# Substitutions in a nanobody designed against a DUF47 family protein

The target is a DUF47 family protein from Verrucomicrobiota.

Target sequence: MISIQRLFGKEDRFFELLLASANEAHESIDFLTDILRHEKEHSLNEFAALRKKDKQITREISELLVKTFVTALEREDIEALSSALYKIPKTVEKFVERYMISSDRVASTDFKRHAAMLDEATVHVVDLIKTLKKGMDIVRVKELNDRIQTIEGDADKLMLDCLRDLYSGKYDPLDVHIISKLYDLLEKVIDRCRDVGNVATQIAYKNS

Starting binder, a 112-residue nanobody (VHH): EVQLVESGGGLVQAGGSLRLSCVASGIEFGDYGQAWYRQPPGNERDWVATIIKDMTIYADSVKGRFTVSRDNAKNTLYLQMNSLEPEDTATYYCWDNRNVIWGQGTLVTVSS

This is the structural model for those sequences.
């Protein structure tokens, strides 16, 4: 009979790594917010360090799955959650890279409202992983997922207003293309947060 | 090989109607942004109308007279032009924002 303490210790380590991954996702939004404020010089090297740490955490989850004979959660669920978390800072990186290359052409566009919504959404992502770690309270998990979906809906409404202005004929067609691609990347970031919420909710249902 | 091909232009009397089409090949319109522009003789290209997702947006000069629509099954963008005026005379261009491509244009001439 496998001891409860041995099984609990291995599951606790999975959640420690998943929480570290969620924290890196939130830190990627903090970095994005700092870039958009223009209050100090930033380099892509600073973001590369965050991404390196995030990639290392993801590798450690994969290695732990290989070493672990019995998992209390389905392996596919751990992998799905890890993958969804990883895609948040990966998508933010694409935005930051394109934004910094295009900064002269996009200087008048205000992305701070979207970044504030992403900050709130990633706080809820972190709280989701904490909730799964503490016993998977399904009521709390559903509450947090509902908050993420509300933010997604609000971001969609803001996006439609931004697109209406962008496509109103007052911008050069090339600027419309560049800015629309940046908006697409922001929409993908919130979609990745929703994906985490959906996976976390499925895990809580399966184990409640 | 990506291209947009406009058709439906021609000569029409003031007050008349035309329907322009833009067929895409090598790409899919989907719910991304497409637009109609027009270039009057001797002038710069002006925006006419946009469709993106389910939203349509019109220049003030054509609002109420023109309707943009899209048939994704046929991969075709349309511009229905009613109550045409001589100042609507232009070469009309289809624009796909996602792939950064223009069509070749179709000439509309509105006579008084």
């Amino acid at each position: 009979m496998i001891s409860i303490q041995r099984l609990f210790g291995k599951e606790d380590r999975f959640f420690e790594l998943l929480l570290a991954s969620a924290n890196e996702a939130h830190e990627s939004i903090d970095f994005l917010t700092d870039i958009l404020r223009h209050e100090k010089e930033h380099s892509l090297n600073e973001f590369a360090a965050l991404r390196k740490k995030d990639k290392q955490i993801t590798r450690e989850i994969s290695e732990l799955l290989v070493k672990t004979f019995v998992t209390a959660l389905e392996r596919e669920d751990i992998e799905a959650l890890s993958s969804a978390l990883y895609k948040i800072p990966k998508t933010v990186e694409k935005f930051v890279e394109r934004y910094m290359i295009s900064s002269d052409r996009v200087a008048s566009t205000d992305f701070k409202r979207h970044a504030a919504m992403l900050d709130e959404a990633t706080v809820h992502v972190v709280d989701l992983i904490k909730t799964l770690k503490k016993g998977m309270d399904i009521v709390r998990v559903k509450e947090l997922n509902d908050r993420i979906q509300t933010i997604e809906g609000d971001a969609d409404k803001l996006m439609l207003d931004c697109l209406r202005d962008l496509y109103s004929g007052k911008y050069d067609p090339l600027d419309v293309h560049i800015i629309s691609k940046l908006y697409d990347l922001l929409e993908k970031v919130i979609d990745r947060c929703r994906d985490v919420g959906n996976v976390a909710t499925q895990i809580a249902y399966k184990n409640s | 090989e990506v291209q947009l091909v406009e058709s439906g232009g021609g000569l029409v009397q003031a007050g008349g109607s035309l329907r322009l089409s833009c067929v895409a090949s090598g790409i899919e319109f989907g719910d991304y942004g497409q637009a109609w522009y027009r270039q009057p003789p001797g002038n710069e290209r002006d925006w006419v109308a946009t469709i993106i997702k389910d939203m349509t947006i019109y220049a003030d000069s054509v609002k109420g007279r023109f309707t943009v629509s899209r048939d994704n099954a046929k991969n075709t963008l349309y511009l229905q032009m009613n109550s045409l005026e001589p100042e609507d005379t232009a070469t009309y261009y289809c624009w796909d924002n996602r792939n950064v491509i223009w069509g070749q244009g179709t000439l509309v001439t509105v006579s008084s």

The target site is mostly helical. Leu160, Leu163, Arg164 and Tyr167 precede a loop containing Ser168 and Gly169, followed by Pro173, Val176, His177 and the charged Lys181, Asp184 and Glu187. Numbering is sequential along each chain and follows no antibody scheme. All structures and binding changes are computed, and none has been confirmed by measurement. Each mutant is made from and compared with the incumbent, the best design so far.

## Ile52Val, Asp54Ser and Met55Leu

Together, Ile52Val, Asp54Ser and Met55Leu in CDR2 improve predicted affinity. Val52 keeps the isoleucine's contact with target Tyr167 but gives up Leu163. Leu55 retains the methionine's packing against target Leu163 and Arg164 and adds Leu160, which Ser54 also brushes, whereas Asp54 has no stable partner. Better hydrophobic coverage may explain the gain, although no substitution can be credited alone. All three are carried forward.

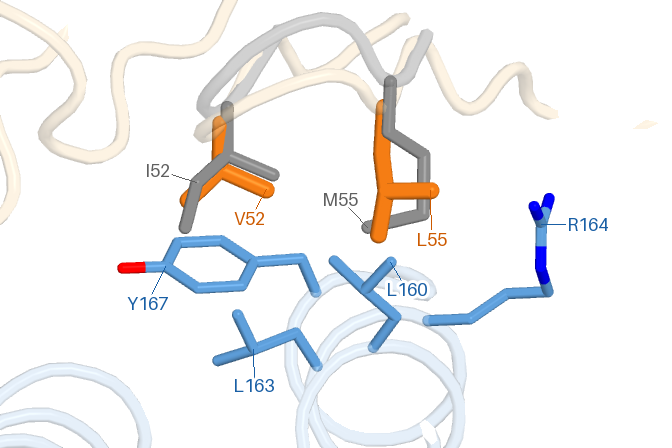
Met55Leu and Ile52Val, with old side chains gray and new ones orange, beside target Leu160, Leu163, Arg164 and Tyr167 in blue. The close-ups each come from a single predicted structure, whose polar contacts are dashed; only those that persist from model to model count as bonds in the text.

## Gly33Leu

The computed verdict on Gly33Leu, in CDR1, is strongly detrimental. The glycine grazes target Tyr167, while the mutant cannot be placed reliably on the target. There may be too little room for a leucine side chain here.

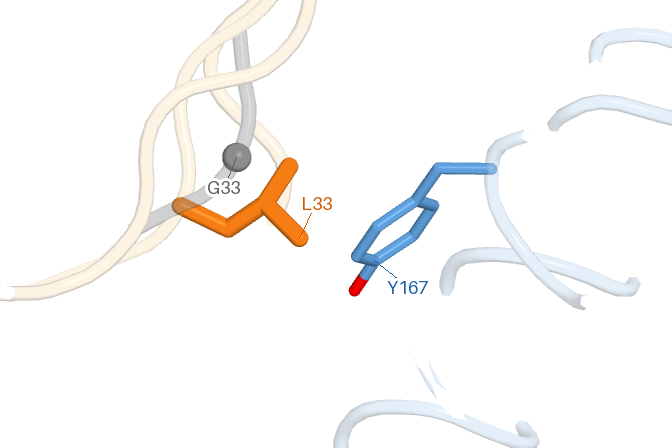
Gly33Leu beside target Tyr167.

## Gly33Arg

If the binder instead carries Gly33Arg, it is expected to bind far less strongly. The light contact with target Tyr167 gives way to an uncertain binding mode. Since charged and hydrophobic replacements fare alike, size is the likelier problem.

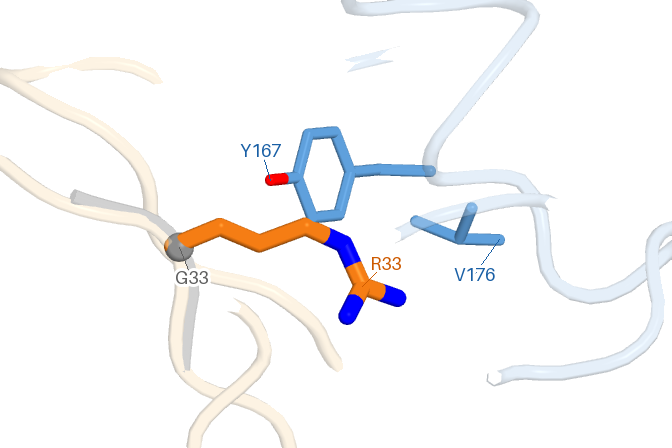
Gly33Arg, overlaid on the incumbent's pose, with target Tyr167 and Val176.

## Val52Trp

The main point about Val52Trp is that it greatly weakens the modelled interaction. Tryptophan keeps target Tyr167 and reaches Leu163, but binder Lys53 loses Leu163, and binder Leu55 loses both Leu160 and Leu163. The large indole appears to gain its contact at the expense of its CDR2 neighbours.

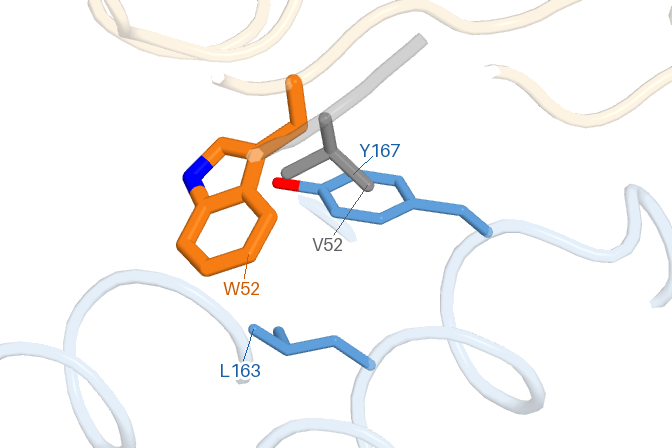
Val52Trp with target Leu163 and Tyr167.

## Phe29Leu, Asn97Pro and Arg98Lys

Combining Phe29Leu in CDR1 with Asn97Pro and Arg98Lys in CDR3 sharply lowers predicted affinity. In the incumbent, Asn97 hydrogen-bonds to target Tyr167, His177 and Ser180, Arg98 skims His177, and Phe29 makes no lasting contact. The mutant yields no dependable complex. Proline restricts the backbone and lacks an amide hydrogen, so it could disrupt CDR3, but its effect is not isolated.

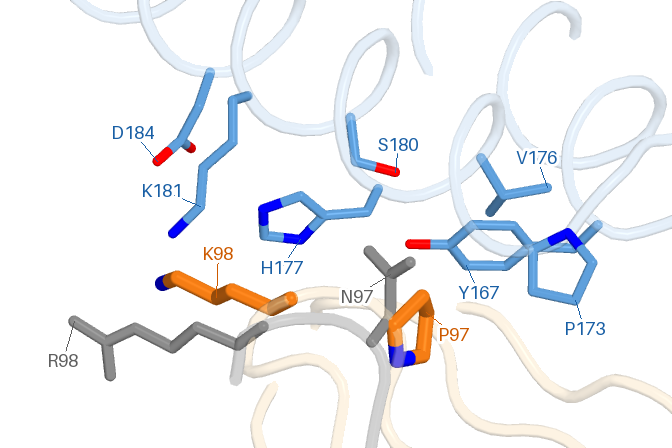
Asn97Pro and Arg98Lys with target residues including Tyr167, His177 and Ser180.

## Ser54Gly, Asn97Leu and Arg98Tyr

The mutant bearing Ser54Gly, Asn97Leu and Arg98Tyr is predicted to be much poorer, and its position on the target is unresolved. Ser54 and Arg98 only brush target Leu160 and His177, respectively. Suspicion therefore falls on fitting a bulkier leucine into Asn97's closely surrounded place, though any of the three could contribute.

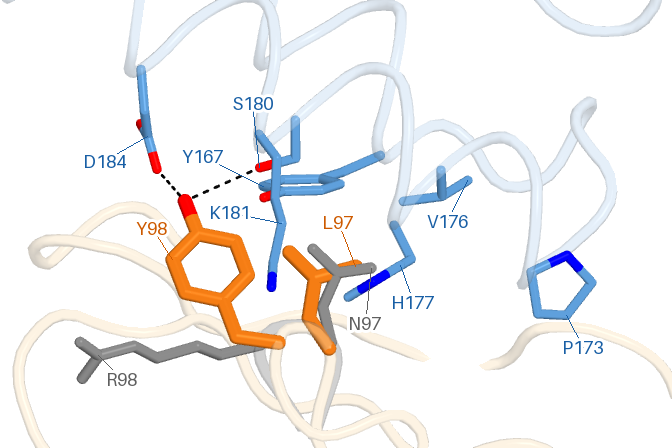
Asn97Leu and Arg98Tyr with target residues including Tyr167, Val176 and His177.

## Val52Leu

With Val52Leu, the binder is expected to bind much more weakly. Valine rests against target Tyr167, while the leucine mutant has no convincing placement. Valine and the original isoleucine both branch at the beta carbon, and leucine's more distant branch may fit this spot poorly.

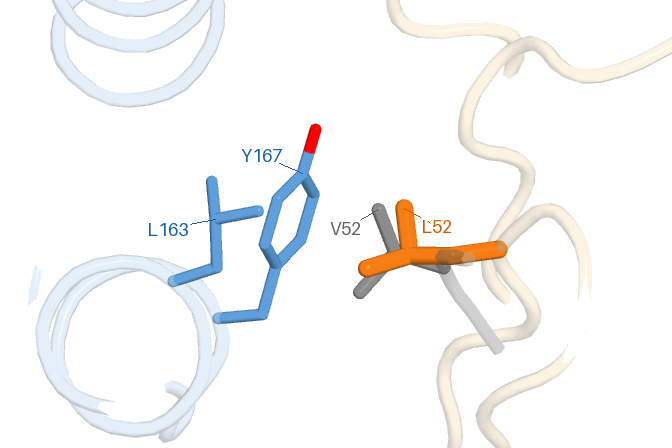
Val52Leu with target Leu163 and Tyr167.

## Asn97Ala

The finding for Asn97Ala is that it strengthens the predicted interaction. Alanine gives up the asparagine's side-chain hydrogen bonds and its packing against target Val176 and His177. It keeps contact with Tyr167 and a backbone hydrogen bond to His177, and binder Arg98 gains its own backbone bond to that histidine. A smaller residue may let CDR3 settle better while avoiding the cost of burying a polar amide. This mutant becomes the incumbent.

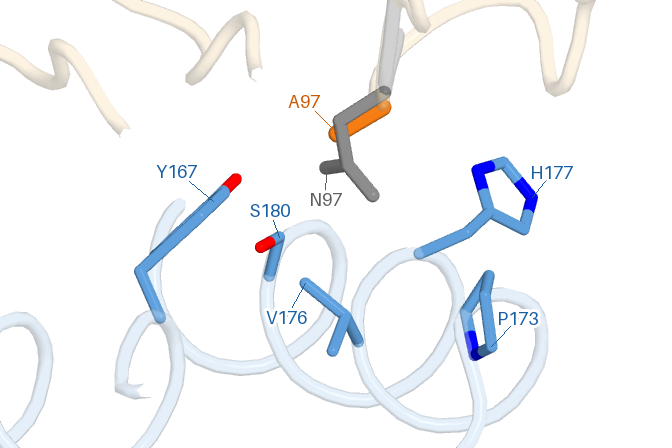
Asn97Ala with target Tyr167, Pro173, Val176, His177 and Ser180.

## Tyr32Gly, Gly33Asn and Lys53Thr

Tyr32Gly, Gly33Asn and Lys53Thr jointly cause a large drop in predicted affinity. In the current incumbent, Tyr32 lightly touches target Tyr167, Lys181 and Asp184, and the Gly33 backbone hydrogen-bonds to Tyr167. Binder Lys53 lies against target Leu160 and Leu163 and forms a salt bridge with Glu187. No reliable complex emerges for the mutant, plausibly because of crowding at position 33, loss of the lysine's charge, or both.

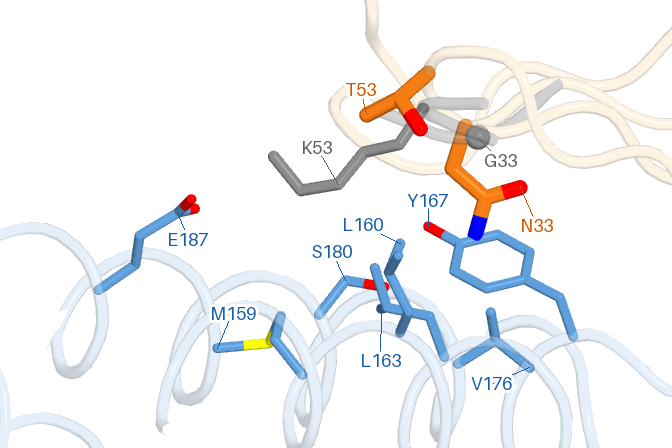
Lys53Thr and Gly33Asn, overlaid on the incumbent's pose, with target residues including Leu163, Tyr167 and Glu187.

## Val52Ile, Ile57Leu and Ala97Met

The computed verdict on Val52Ile, Ile57Leu and Ala97Met is highly unfavorable. All three incumbent residues contact target Tyr167, and Ile57 also meets Arg164, but the mutant's contacts cannot be assigned. Isoleucine at 52 is accommodated in the starting design, so the long methionine or the reshaped residue 57 seems the likelier cause.

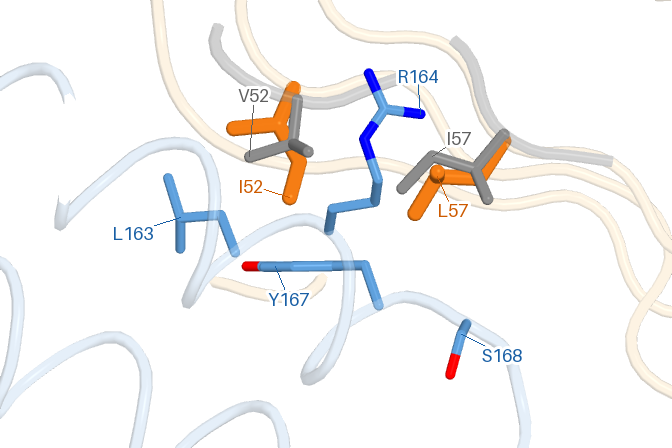
Ile57Leu and Val52Ile, overlaid on the incumbent's pose, with target Leu163, Arg164, Tyr167 and Ser168.

## Thr50Leu, Leu55Asp and Trp95Arg

Given Thr50Leu, Leu55Asp and Trp95Arg, the binder is expected to hold the target far less tightly, with no well-defined orientation. Thr50 contacts target Tyr167 and hydrogen-bonds to its backbone, Leu55 covers Leu160 and Leu163, and Trp95 rests on Pro173 and Val176. The substitutions remove a hydroxyl and bring charges to two hydrophobic patches, any of which could be costly.

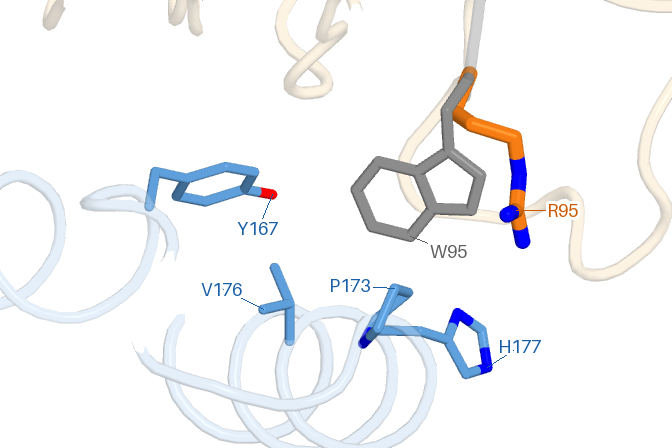
Trp95Arg, overlaid on the incumbent's pose, with target Tyr167, Pro173, Val176 and His177.

## Ser54Thr, Leu55Val and Ile57Lys

The effect of Ser54Thr, Leu55Val and Ile57Lys is a much weaker modelled interaction, of uncertain geometry. Ser54 is peripheral, but Leu55 and Ile57 together span target Leu160, Leu163, Arg164 and Tyr167. Valine may be too short to match the leucine's reach, and lysine may be repelled by Arg164.

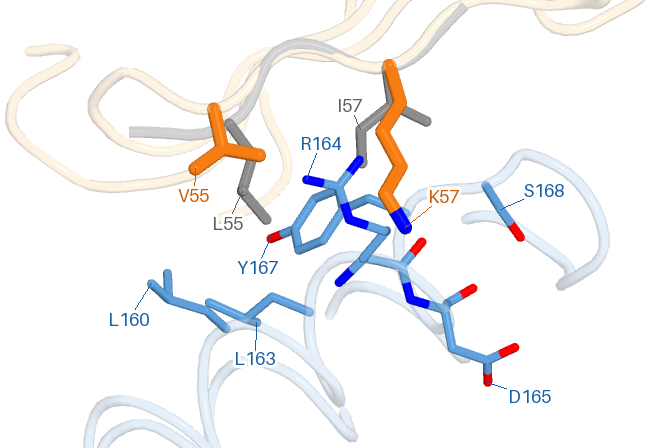
Ile57Lys and Leu55Val, overlaid on the incumbent's pose, with target residues including Leu160, Leu163, Arg164 and Tyr167.

## Gly33Tyr

Gly33Tyr greatly reduces predicted affinity. The glycine's backbone hydrogen-bonds to target Tyr167, whereas the mutant finds no credible fit. An aromatic ring probably obstructs that close approach.

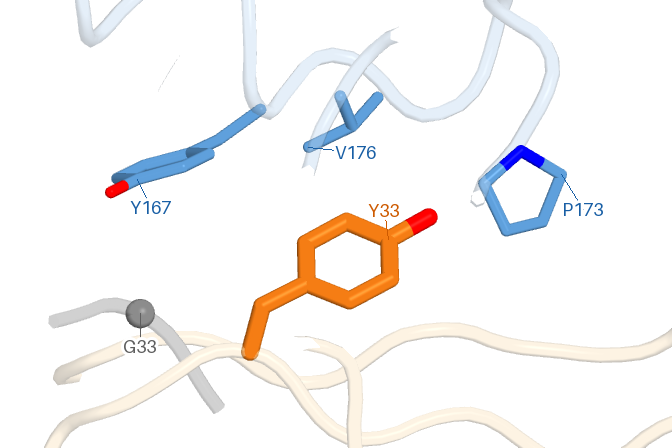
Gly33Tyr with target Tyr167, Pro173 and Val176.

## Gly33Val

Gly33Val is computed to be severely detrimental. The arrangement that bonds the glycine backbone to target Tyr167 is no longer recovered with confidence, suggesting that even a compact branched side chain is too large.

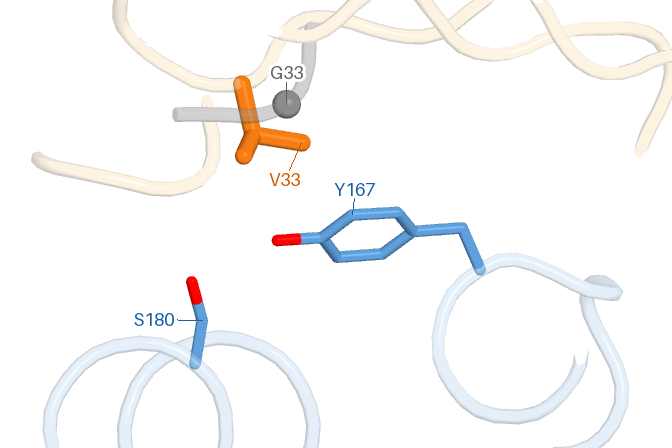
Gly33Val with target Tyr167 and Ser180.

## Tyr32Ser, Gly33Ser and Ser54Glu

If Tyr32Ser, Gly33Ser and Ser54Glu are introduced, predicted binding is far weaker, and the complex is poorly defined. The mutant removes the ring that grazes target Tyr167, Lys181 and Asp184, and adds charge at a position near Leu160. Serine may also crowd position 33, but that is not tested separately.

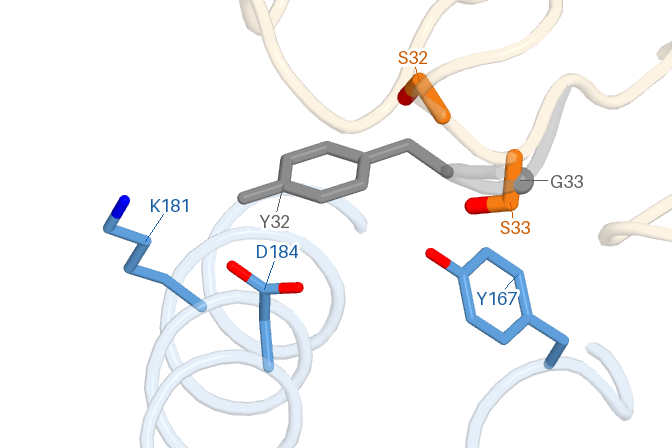
Tyr32Ser and Gly33Ser, overlaid on the incumbent's pose, with target Tyr167, Lys181 and Asp184.

## Lys53Phe

The main point about Lys53Phe is that it greatly weakens the predicted interaction. Phenylalanine keeps target Leu163 but loses Leu160 and the Glu187 salt bridge. Binder Leu55 also loses Leu163, and binder Arg98 comes near the like-charged target Lys181. Lysine seems suited here because it offers both an aliphatic stem and a charged tip.

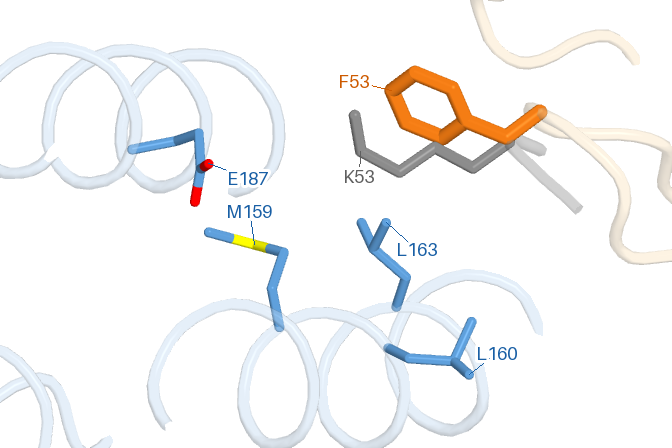
Lys53Phe with target Met159, Leu160, Leu163 and Glu187.

## The design carrying Ile52Val, Asp54Ser, Met55Leu and Asn97Ala

The best design carries these four substitutions. It is predicted to bind far better than the starting nanobody, and its interface is modelled with confidence.

Final sequence: EVQLVESGGGLVQAGGSLRLSCVASGIEFGDYGQAWYRQPPGNERDWVATIVKSLTIYADSVKGRFTVSRDNAKNTLYLQMNSLEPEDTATYYCWDARNVIWGQGTLVTVSS

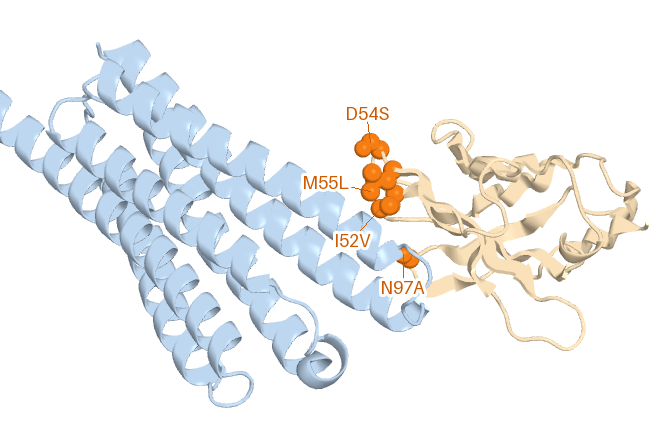
The whole final complex, with the target pale blue, the binder pale orange and the side chains that differ from the start as orange spheres.

The predictions favor a binder that surrounds target Tyr167 with small or beta-branched residues: Gly33, Thr50, Val52, Ile57 and Ala97. Target Leu160 and Leu163 suit aliphatic cover from binder Leu55 and Lys53, with the lysine also pairing with Glu187. Target His177 takes backbone hydrogen bonds from binder positions 97 and 98 and packing from Val100. The binder's aromatic Tyr37, Trp95 and Trp102 gather around target Pro173, and its Trp47 covers the Ser168–Gly169 loop, although none of these four is tested alone.

The predictions most clearly disfavor added bulk at position 33, leucine or tryptophan at 52, and phenylalanine in place of Lys53. Less directly, the combined mutants argue against proline or large hydrophobic residues at 97, and against charges at 55, 57 and 95.